Scientist: The target is the DUF6883 domain-containing protein from Oscillatoriales, perhaps only one domain of it. The surface the binder covers is mixed: greasy patches on helices, a strand with charged and oily side chains, and loops rich in lysine. Everything we discuss here, structures and outcomes alike, is computed, and nothing has been measured.
Target sequence: MSEVLKDDKSQFLARGGYDLENWQQLDRDLRVQILSLEAEPMTNTKYGQKYMIRGSLTGPNGRTLQVKTVWIVTPSETRFVTLVPD
Starting binder sequence: ESFRDLIRRLFKRFEKIKKALEKLAEAGKISKEIAEELLKEIEEMLKKFKKLAEEEEEDDDDDDDDFVDFIRSDFEWLAIRISFALSKASSS

Predicted starting complex, target first:
Amino acid sequence: MSEVLKDDKSQFLARGGYDLENWQQLDRDLRVQILSLEAEPMTNTKYGQKYMIRGSLTGPNGRTLQVKTVWIVTPSETRFVTLVPD
Amino acid sequence: ESFRDLIRRLFKRFEKIKKALEKLAEAGKISKEIAEELLKEIEEMLKKFKKLAEEEEEDDDDDDDDFVDFIRSDFEWLAIRISFALSKASSS
């Protein structure tokens, strides 16, 4: 595959047992396990308050991944922005 | 990097991803049903980017970095799903 396709979080996430067939589980696991942790406020924007949350994410295979996540919080929702290895 | 430059790069990147998904589906390396679903979602996201880019062109007082983070919320899940699909096809 070309370099344009190399933004490859898939191998990192696969170590916790995530794949194309269970990606919805990743969303649920992030909201259950990570959103409960202490959040570090980042910039406040006209689109909502940004938070960074670091923590351990236990995947469906029982392995734990260290993640840094970014979220935007508005009065009506908490939006997932990104996840990177920590 | 300006907001327009970033949006232009995202357009080009996702156009290349669309073509790669089509080729992999034709080669049988990913399900045609999965490829069609992802392609449809990519097309819808690109329409949103085009609309937002037109609005930004007419309104210069938006915060570019904050806006980019906000629109990433709309496509990051799609990008993760695409990454899984492409990784699976590369290993086969």
């Amino acid at each position: 595959m070309s370099e344009v396709l190399k933004d490859d979080k898939s191998q990192f996430l696969a170590r916790g047992g995530y794949d194309l067939e269970n990606w919805q589980q990743l969303d649920r696991d992030l909201r259950v396990q990570i959103l409960s942790l202490e959040a570090e406020p980042m910039t406040n924007t006209k689109y909502g308050q940004k938070y960074m949350i670091r923590g351990s994410l236990t995947g469906p295979n029982g392995r734990t991944l260290q993640v840094k996540t970014v979220w935007i919080v508005t009065p009506s929702e908490t939006r997932f922005v990104t996840l990177v290895p920590d | 990097e300006s907001f327009r430059d970033l949006i232009r790069r995202l357009f080009k990147r996702f156009e290349k991803i669309k073509k790669a998904l089509e080729k992999l589906a034709e080669a049988g390396k990913i399900s045609k049903e999965i490829a069609e679903e992802l392609l449809k979602e990519i097309e819808e996201m690109l329409k949103k980017f085009k609309k937002l880019a037109e609005e930004e062109e007419e309104d210069d007082d938006d915060d570019d970095d904050d806006f980019v983070d906000f629109i990433r919320s709309d496509f990051e899940w799609l990008a993760i799903r695409i990454s899984f699909a492409l990784s699976k096809a590369s290993s086969s």

Colleague: That binder is the first incumbent, and its helix 3 does most of the work. W77 sits among the target's W23, L26, D27, L30 and F80, and F84 fills a pocket formed by the target's S10, L13, Y18, D19 and L20. Around them are charge pairs: binder D69 with target K50, D74 with R79, and E76 with K9. Helices 1 and 2 add small oily contacts, such as I17 on the target's L5 and I34 on its L20.

Scientist: The first step pairs D66E with F84L, both on helix 3. D66 lies against the target's T45 and Y47, and F84 is in that pocket. What happens?

Colleague: The pair scores below the incumbent, which stays. E66 keeps T45 and Y47 and gains a hydrogen bond to the backbone of K46. L84 still meets S10, D19 and L20 but loses L13 and Y18. Leucine is smaller than phenylalanine and has no ring, so it may fill the pocket less well, though the pairing leaves that unproven.

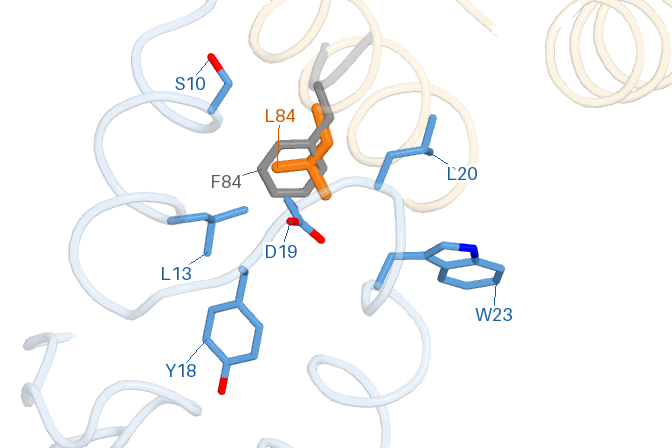
Close-up of F84L with the target's S10, L13, Y18, D19, L20 and W23; the old side chain is gray, the new one orange and the target's residues blue. Only one of the repeated predictions is pictured each time, with dashes for its possible hydrogen bonds; a bond that most other predictions lack is treated as absent in the text.

Scientist: Next, D69A and F84L together. D69 is the partner of the target's K50.

Colleague: This also scores below the incumbent, so nothing is carried forward. A69 only grazes the target's I72 and V81, and the charge pair with K50 is gone. L84 loses L13 and Y18 again, and S73 drops its hydrogen bond to R79. Alanine has no charge to offer a lysine, which may add to the cost, but the step can't separate the two edits.

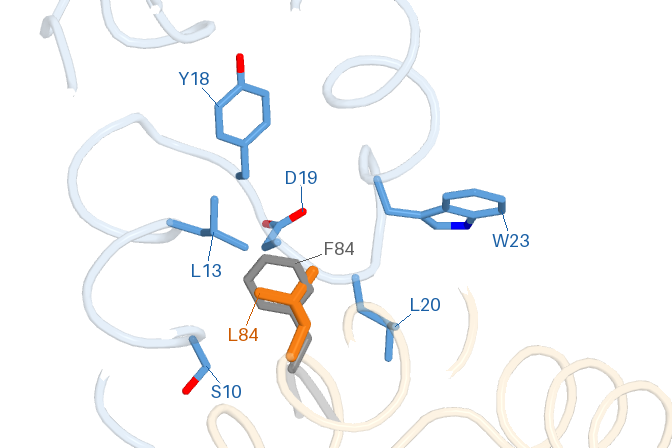
Close-up of F84L with the target's S10, L13, Y18, D19, L20 and W23.

Scientist: Then F67S with E76R. F67 rests on the target's Y47, while E76 pairs with K9 and also touches F80, V81 and T82.

Colleague: It scores level with the incumbent, which is kept. S67 stays on Y47 and adds a hydrogen bond to it. R76 now sits near K9 with the same charge, keeps F80, and hydrogen-bonds to the backbone of V81. R72 loses its own contact with V81. The contacts show losses and gains, but not why they balance.

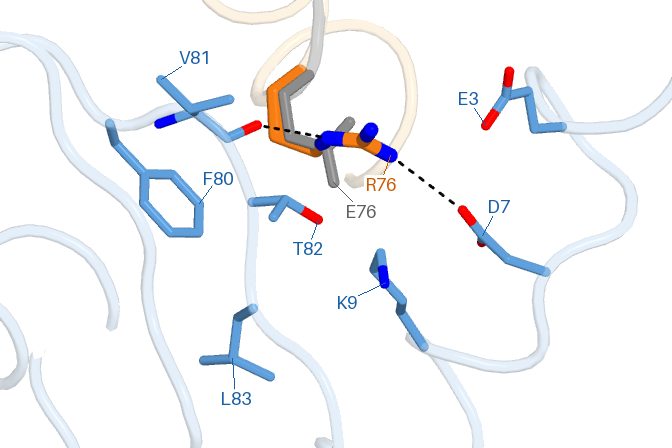
Close-up of E76R with the target's E3, D7, K9, F80, V81, T82 and L83.

Scientist: What about F70Y with F84L? F70 lies across the target's Y47 and R79.

Colleague: That scores below the incumbent, and the design is unchanged. Y70 holds both Y47 and R79, so little is visibly lost there. L84 gives up L13 and Y18 once more, while A85 picks up L20. The contacts make the loss of the larger ring at 84 the likelier cause, but the added hydroxyl at 70 can't be ruled out.

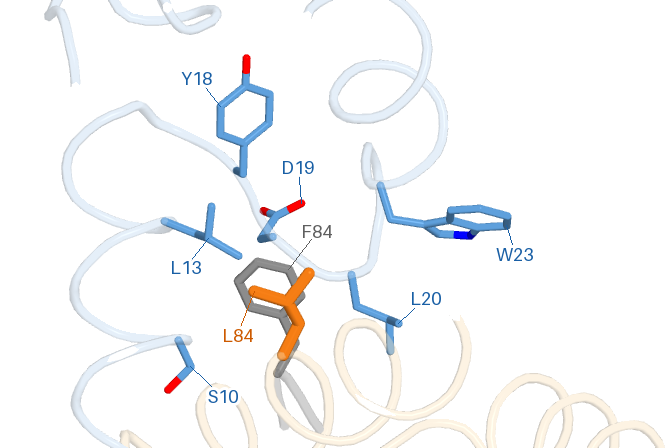
Close-up of F84L with the target's S10, L13, Y18, D19, L20 and W23.

Scientist: Now L24E and I80T. L24 is on helix 1 and has no lasting contact with the target; I80 touches F80 from helix 3.

Colleague: The pair scores level with the incumbent, so it isn't adopted. E24 remains without a contact. T80 leaves F80 for the target's S10 and W23. Nearby, S73 loses R79, E76 loses F80, and the backbone of F70 gains a hydrogen bond to R79. Threonine is smaller and more polar than isoleucine, yet this spot seems to tolerate it.

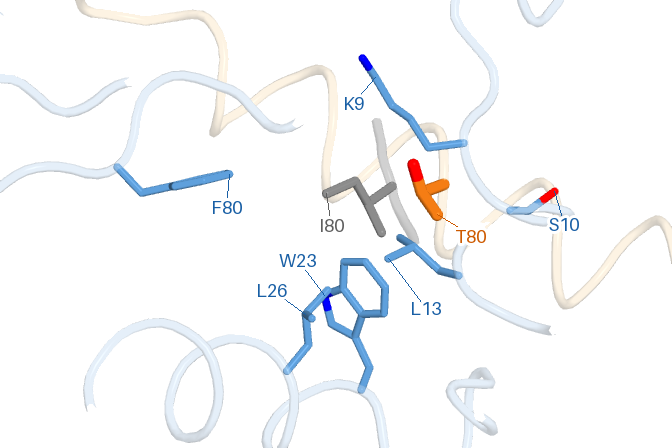
Close-up of I80T with the target's K9, S10, L13, W23, L26 and F80.

Scientist: I17D comes with S73G. I17, on helix 1, touches the target's L5. S73, on helix 3, touches R79 and hydrogen-bonds to it and to the backbone of F80.

Colleague: It scores above the incumbent, so both edits are carried forward. D17 lets go of L5. G73 gives up the serine's contacts, and its backbone now hydrogen-bonds with the backbone of V81. D66 gains the K46 backbone, the backbone of F70 reaches R79, and I80 moves from F80 to L13. Glycine has no side chain, which may allow the close backbone pairing. The step doesn't show which edit helps.

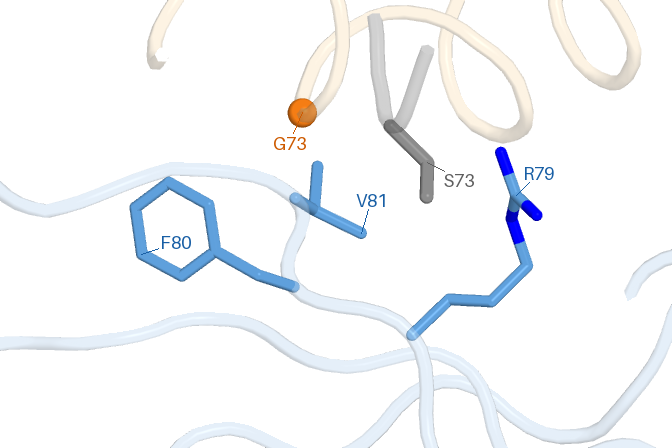
Close-up of S73G with the target's R79, F80 and V81.

Scientist: With D17 and G73 in place, the next step is F67N and E76Y. In this incumbent E76 pairs with the target's K9 and holds T82.

Colleague: This scores below the incumbent, which stays. N67 keeps Y47 and hydrogen-bonds to both K46 and Y47. Y76 loses K9 and T82, turning to F80 and L83 with a hydrogen bond to the L83 backbone, and F84 loses L13. Tyrosine can't replace glutamate's charge beside K9, but E76R gave up that pair too and came out level, so the lost charge alone is a weak explanation.

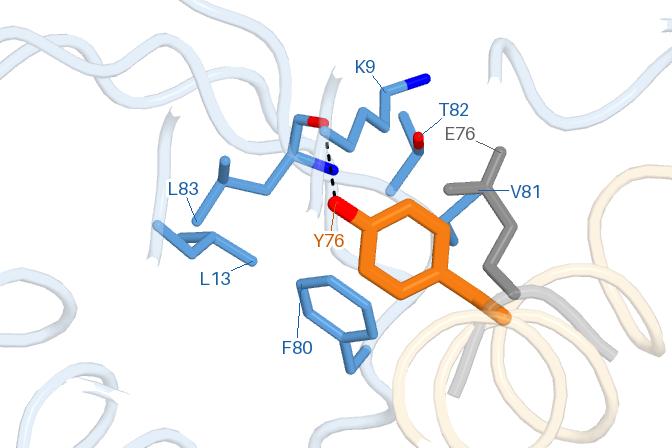
Close-up of E76Y with the target's K9, L13, F80, V81, T82 and L83.

Scientist: R13P and R72N? R13 only grazes the target's K6 from helix 1, and R72 lies on V81 from helix 3.

Colleague: They score level with the incumbent and are left out. P13 has no lasting contact. N72 swaps its contact with the V81 side chain for a hydrogen bond to that residue's backbone. Around K46, D63 and D66 let go while E56 forms a new charge pair. Asparagine is polar enough to make the new bond, which may offset the lost reach of arginine.

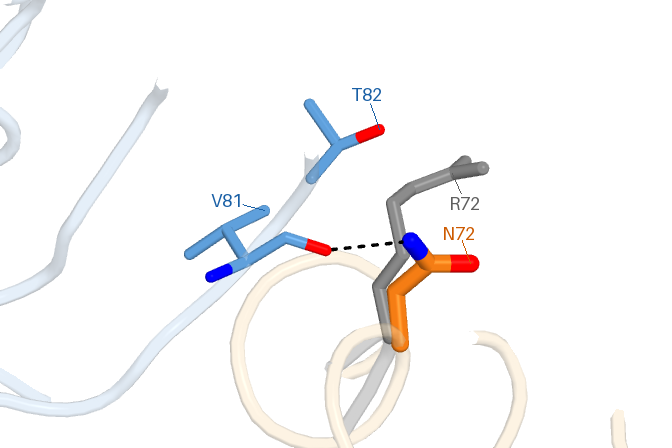
Close-up of R72N with the target's V81 and T82.

Scientist: I34V and D63L next. I34, on helix 2, rests on the target's L20, and D63, early in helix 3, pairs with K46.

Colleague: The result is level with the incumbent, which is retained. V34 has only a slight touch on L20. L63 has no charge for K46 and loses contact, but D64 next door takes up the pairing. That substitution by a neighboring acid may be why the predicted score holds.

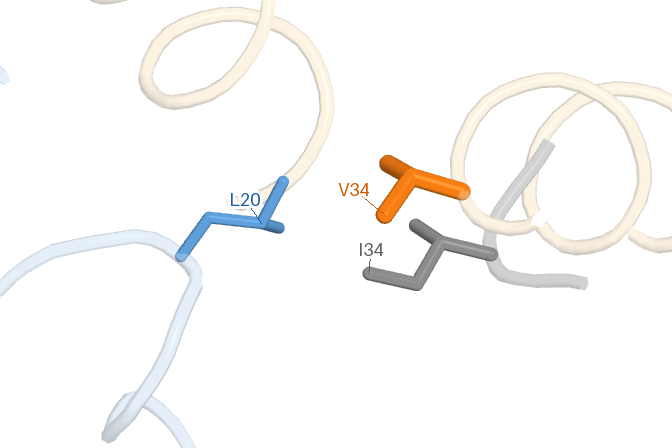
Close-up of I34V with the target's L20.

Scientist: Then D17E with G73L, which revisits both positions changed earlier.

Colleague: It scores far below the incumbent, so D17 and G73 remain. E17 is as free of the target as D17 was. L73 touches I72, R79 and V81, but the backbone pairing with V81 disappears and the whole binder settles differently. D63 and D66 lose K46, and the F70 backbone loses R79. Leucine is much bulkier than glycine, and may be too large where the two backbones come close.

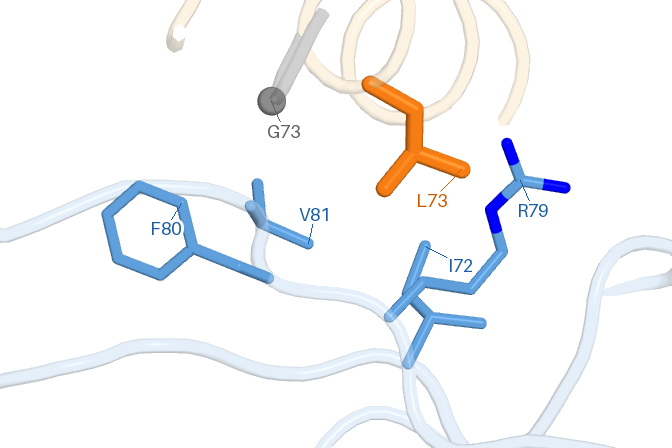
Close-up of G73L with the target's I72, R79, F80 and V81.

Scientist: What do D63K and R72H do, one facing K46 and the other V81?

Colleague: They score level with the incumbent, and neither is kept. K63 has the same charge as K46, so the pair is lost and only a faint touch on Y47 remains. H72 reaches V4 and V81 and hydrogen-bonds to the V81 backbone, while E76 gains F80 and the L83 backbone. Those gains may offset the loss at 63.

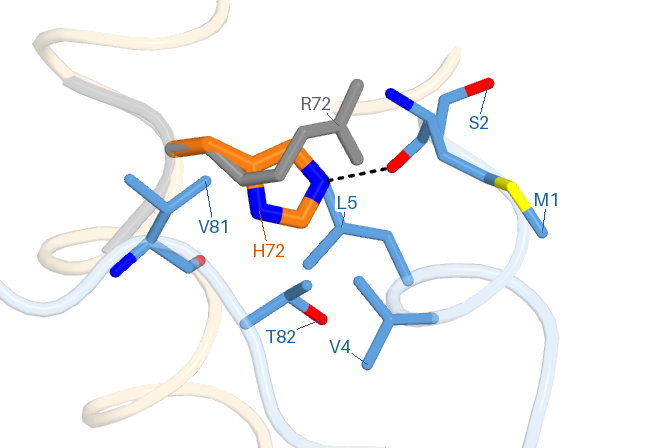
Close-up of R72H with the target's M1, S2, V4, L5, V81 and T82.

Scientist: R72E and F84I: a charge reversal beside V81, and a branched side chain in the pocket.

Colleague: The pair scores far below the incumbent, which stands. E72 still touches V81. I84 keeps S10, D19 and L20 but loses L13 and Y18, just as L84 did. Isoleucine also lacks the ring and size of phenylalanine, a plausible part of the drop, though the reversed charge at 72 may share the blame.

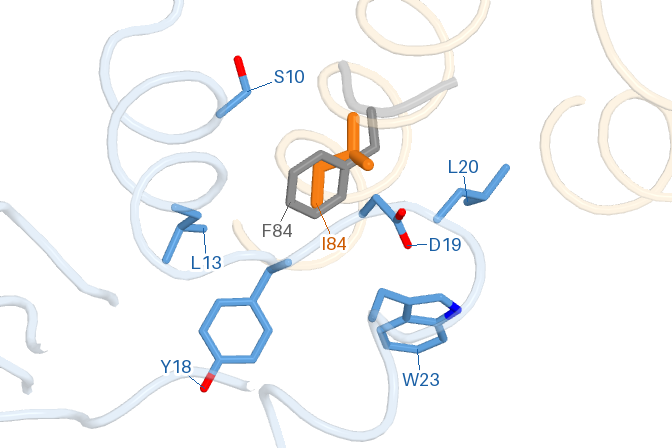
Close-up of F84I with the target's S10, L13, Y18, D19, L20 and W23.

Scientist: F70V with R72H? F70 now touches Y47 and R79, and its backbone bonds to R79.

Colleague: This scores below the incumbent and is dropped. V70 keeps Y47 and the backbone bond but no longer lies against R79. H72 has only a slight touch on V81, and D66 loses the K46 backbone. Since R72H was also in a level step, the smaller, ringless valine is the likelier weakness, but that is an inference.

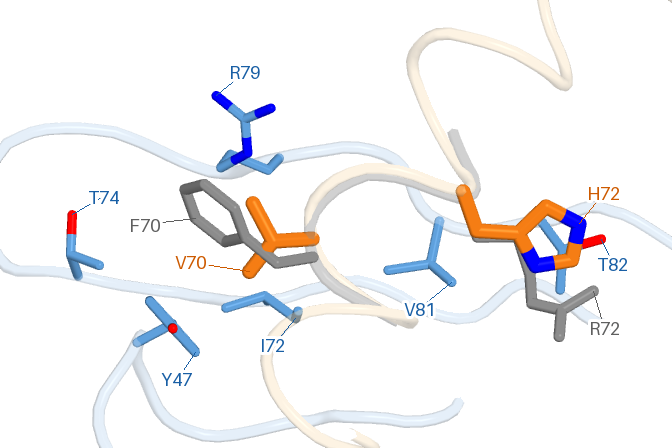
Close-up of F70V and R72H with the target's Y47, I72, T74, R79, V81 and T82.

Scientist: R72Q and A85K. A85, near the end of helix 3, only grazes the target's L20.

Colleague: Together they score far below the incumbent, so it remains. Q72 still touches V81, and K85 makes fuller contact with L20. But the binder shifts on the target: I34 loses L20, while E56 and L86 find new partners. The local contacts don't explain so large a predicted drop; lysine's greater bulk at 85 may help cause the shift.

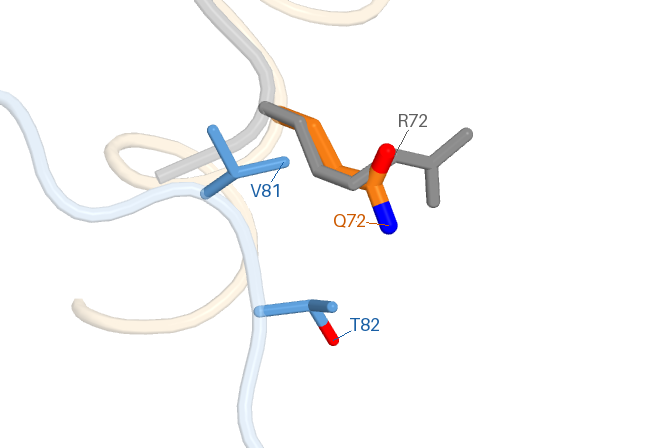
Close-up of R72Q with the target's V81 and T82.

Scientist: D63E with K88H: one more carbon on the acid facing K46, and a change at K88, which pairs with the target's E21.

Colleague: They score above the incumbent, and both join the design. Oddly, E63 has only a light touch on K46 in this model, and H88 loses E21. Elsewhere R9 moves against K6, despite their like charges, and R72 adds T82. These contacts don't clearly account for the gain.

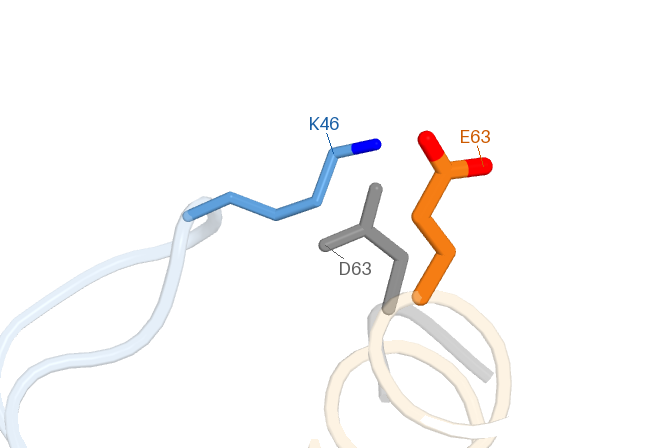
Close-up of D63E with the target's K46.

Scientist: On that new incumbent, F70L and A85W?

Colleague: The score falls far below the incumbent, so F70 and A85 stay. L70 keeps Y47, R79 and the backbone bond, and W85 keeps L20. The losses are on helix 1, where L6 leaves V4 and R9 leaves the V4 backbone. Tryptophan is far larger than alanine and might push the binder out of place, which would also suit the A85K result.

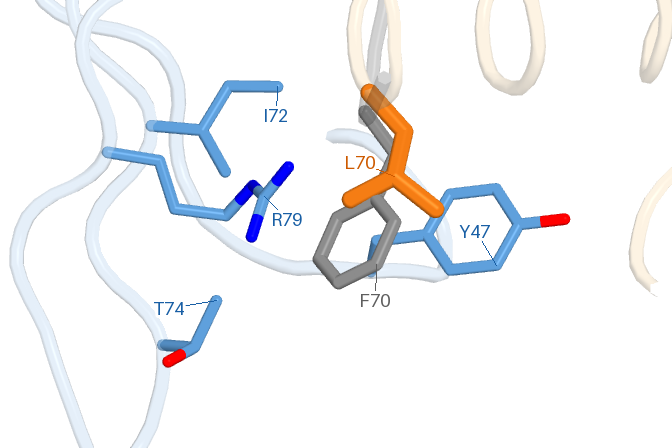
Close-up of F70L with the target's Y47, I72, T74 and R79.

Scientist: F14L and F84L. F14, on helix 1, covers the target's L5, and F84 now touches W23 as well.

Colleague: That pair scores far below the incumbent, which is unchanged. L14 loses L5. L84 loses L13, Y18 and W23, and L6 and R9 again let go of V4. Two aromatic rings are traded for smaller side chains, which may weaken both oily patches at once.

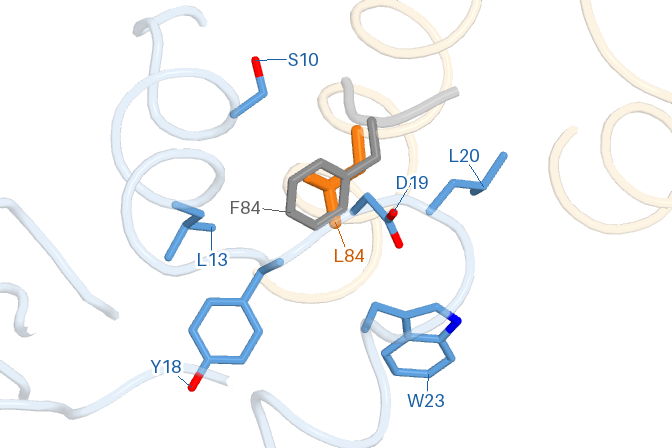
Close-up of F84L with the target's S10, L13, Y18, D19, L20 and W23.

Scientist: D65E and F67Y? D65 faces away from any lasting target contact, and F67 rests on Y47.

Colleague: They score above the incumbent, so both are carried forward. E65 still has no contact, and Y67 stays on Y47 as F67 did. Tyrosine keeps the aromatic ring, which fits the unchanged contact, but nothing in the contacts explains the improvement.

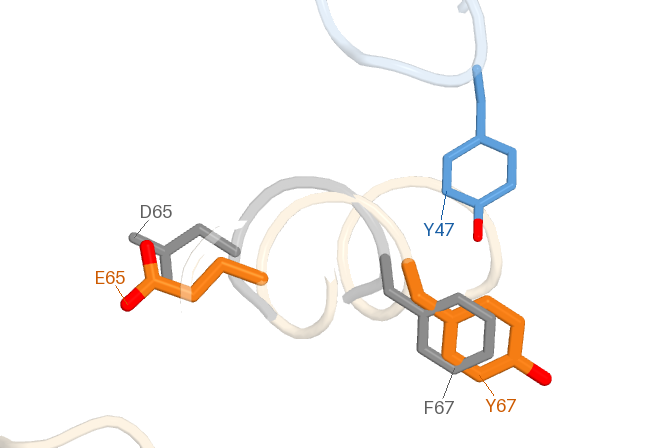
Close-up of F67Y and D65E with the target's Y47.

Scientist: And E63Y with R72A? E63 now pairs with K46, and R72 spans V4, V81 and T82.

Colleague: It scores below the incumbent, and neither edit is taken. Y63 loses K46, and A72 keeps only V81. L6 also loses V4, E76 loses L5 and A85 loses L20. Alanine is too short to cover what arginine did, a likely part of the cost; D63L lost the K46 pair without a penalty, so that loss is a less certain cause.

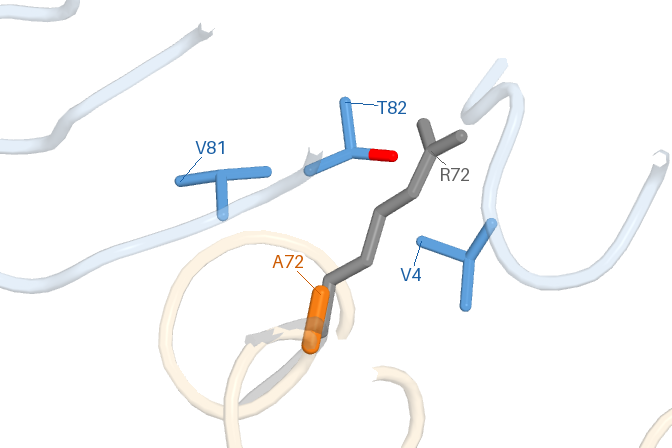
Close-up of R72A with the target's V4, V81 and T82.

Scientist: Which design stands at the end, and how does it compare with the start?

Colleague: The best is the incumbent carrying I17D, S73G, D63E, K88H, D65E and F67Y. It scores far above the start, and its predicted interface is a confident one.
Final binder sequence: ESFRDLIRRLFKRFEKDKKALEKLAEAGKISKEIAEELLKEIEEMLKKFKKLAEEEEEDDDDEDEDYVDFIRGDFEWLAIRISFALSHASSS

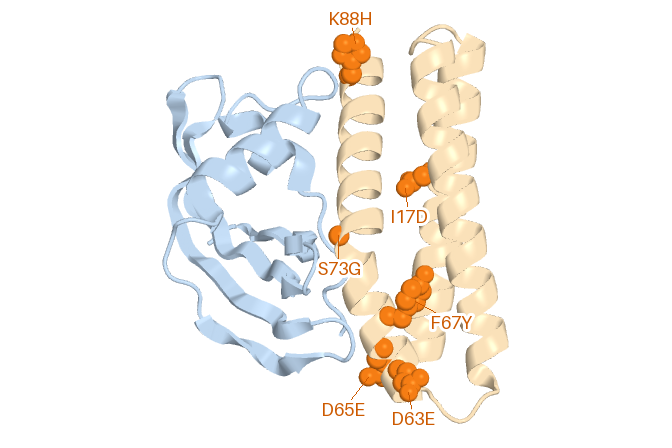
The whole final complex, target pale blue and binder pale orange, with the side chains that differ from the start as orange spheres.

Scientist: So what does this target want from a binder?

Colleague: The predictions favor a large aromatic at 84, in the pocket of S10, L13, Y18, D19, L20 and W23. Every step with leucine or isoleucine there scores lower, though always alongside another edit. They also favor phenylalanine at 70, over Y47 and R79; tyrosine, valine and leucine all appear in losing pairs. W77, untested, fills the greasy patch around W23 and F80.

Scientist: And the smaller and charged positions?

Colleague: At 73, glycine is favored, with its backbone against V81, and bulky leucine is best avoided. Position 85 seems to want a small residue, since both lysine and tryptophan come with large drops. Acids suit the basic spots: D69 at K50, D74 at R79, E76 at K9 and E63 at K46. The evidence varies, because D74 is untested, and 63 and 76 each tolerate a swap in some pairings. At 72, arginine is the safe choice: asparagine appears in a level step and histidine in one level and one losing step, while glutamate, glutamine and alanine appear only in losing ones. At 67, tyrosine is in the winning pair, serine in a level one and asparagine in a losing one. Since every step changes two residues, these remain predicted preferences, and single edits would be needed to separate them.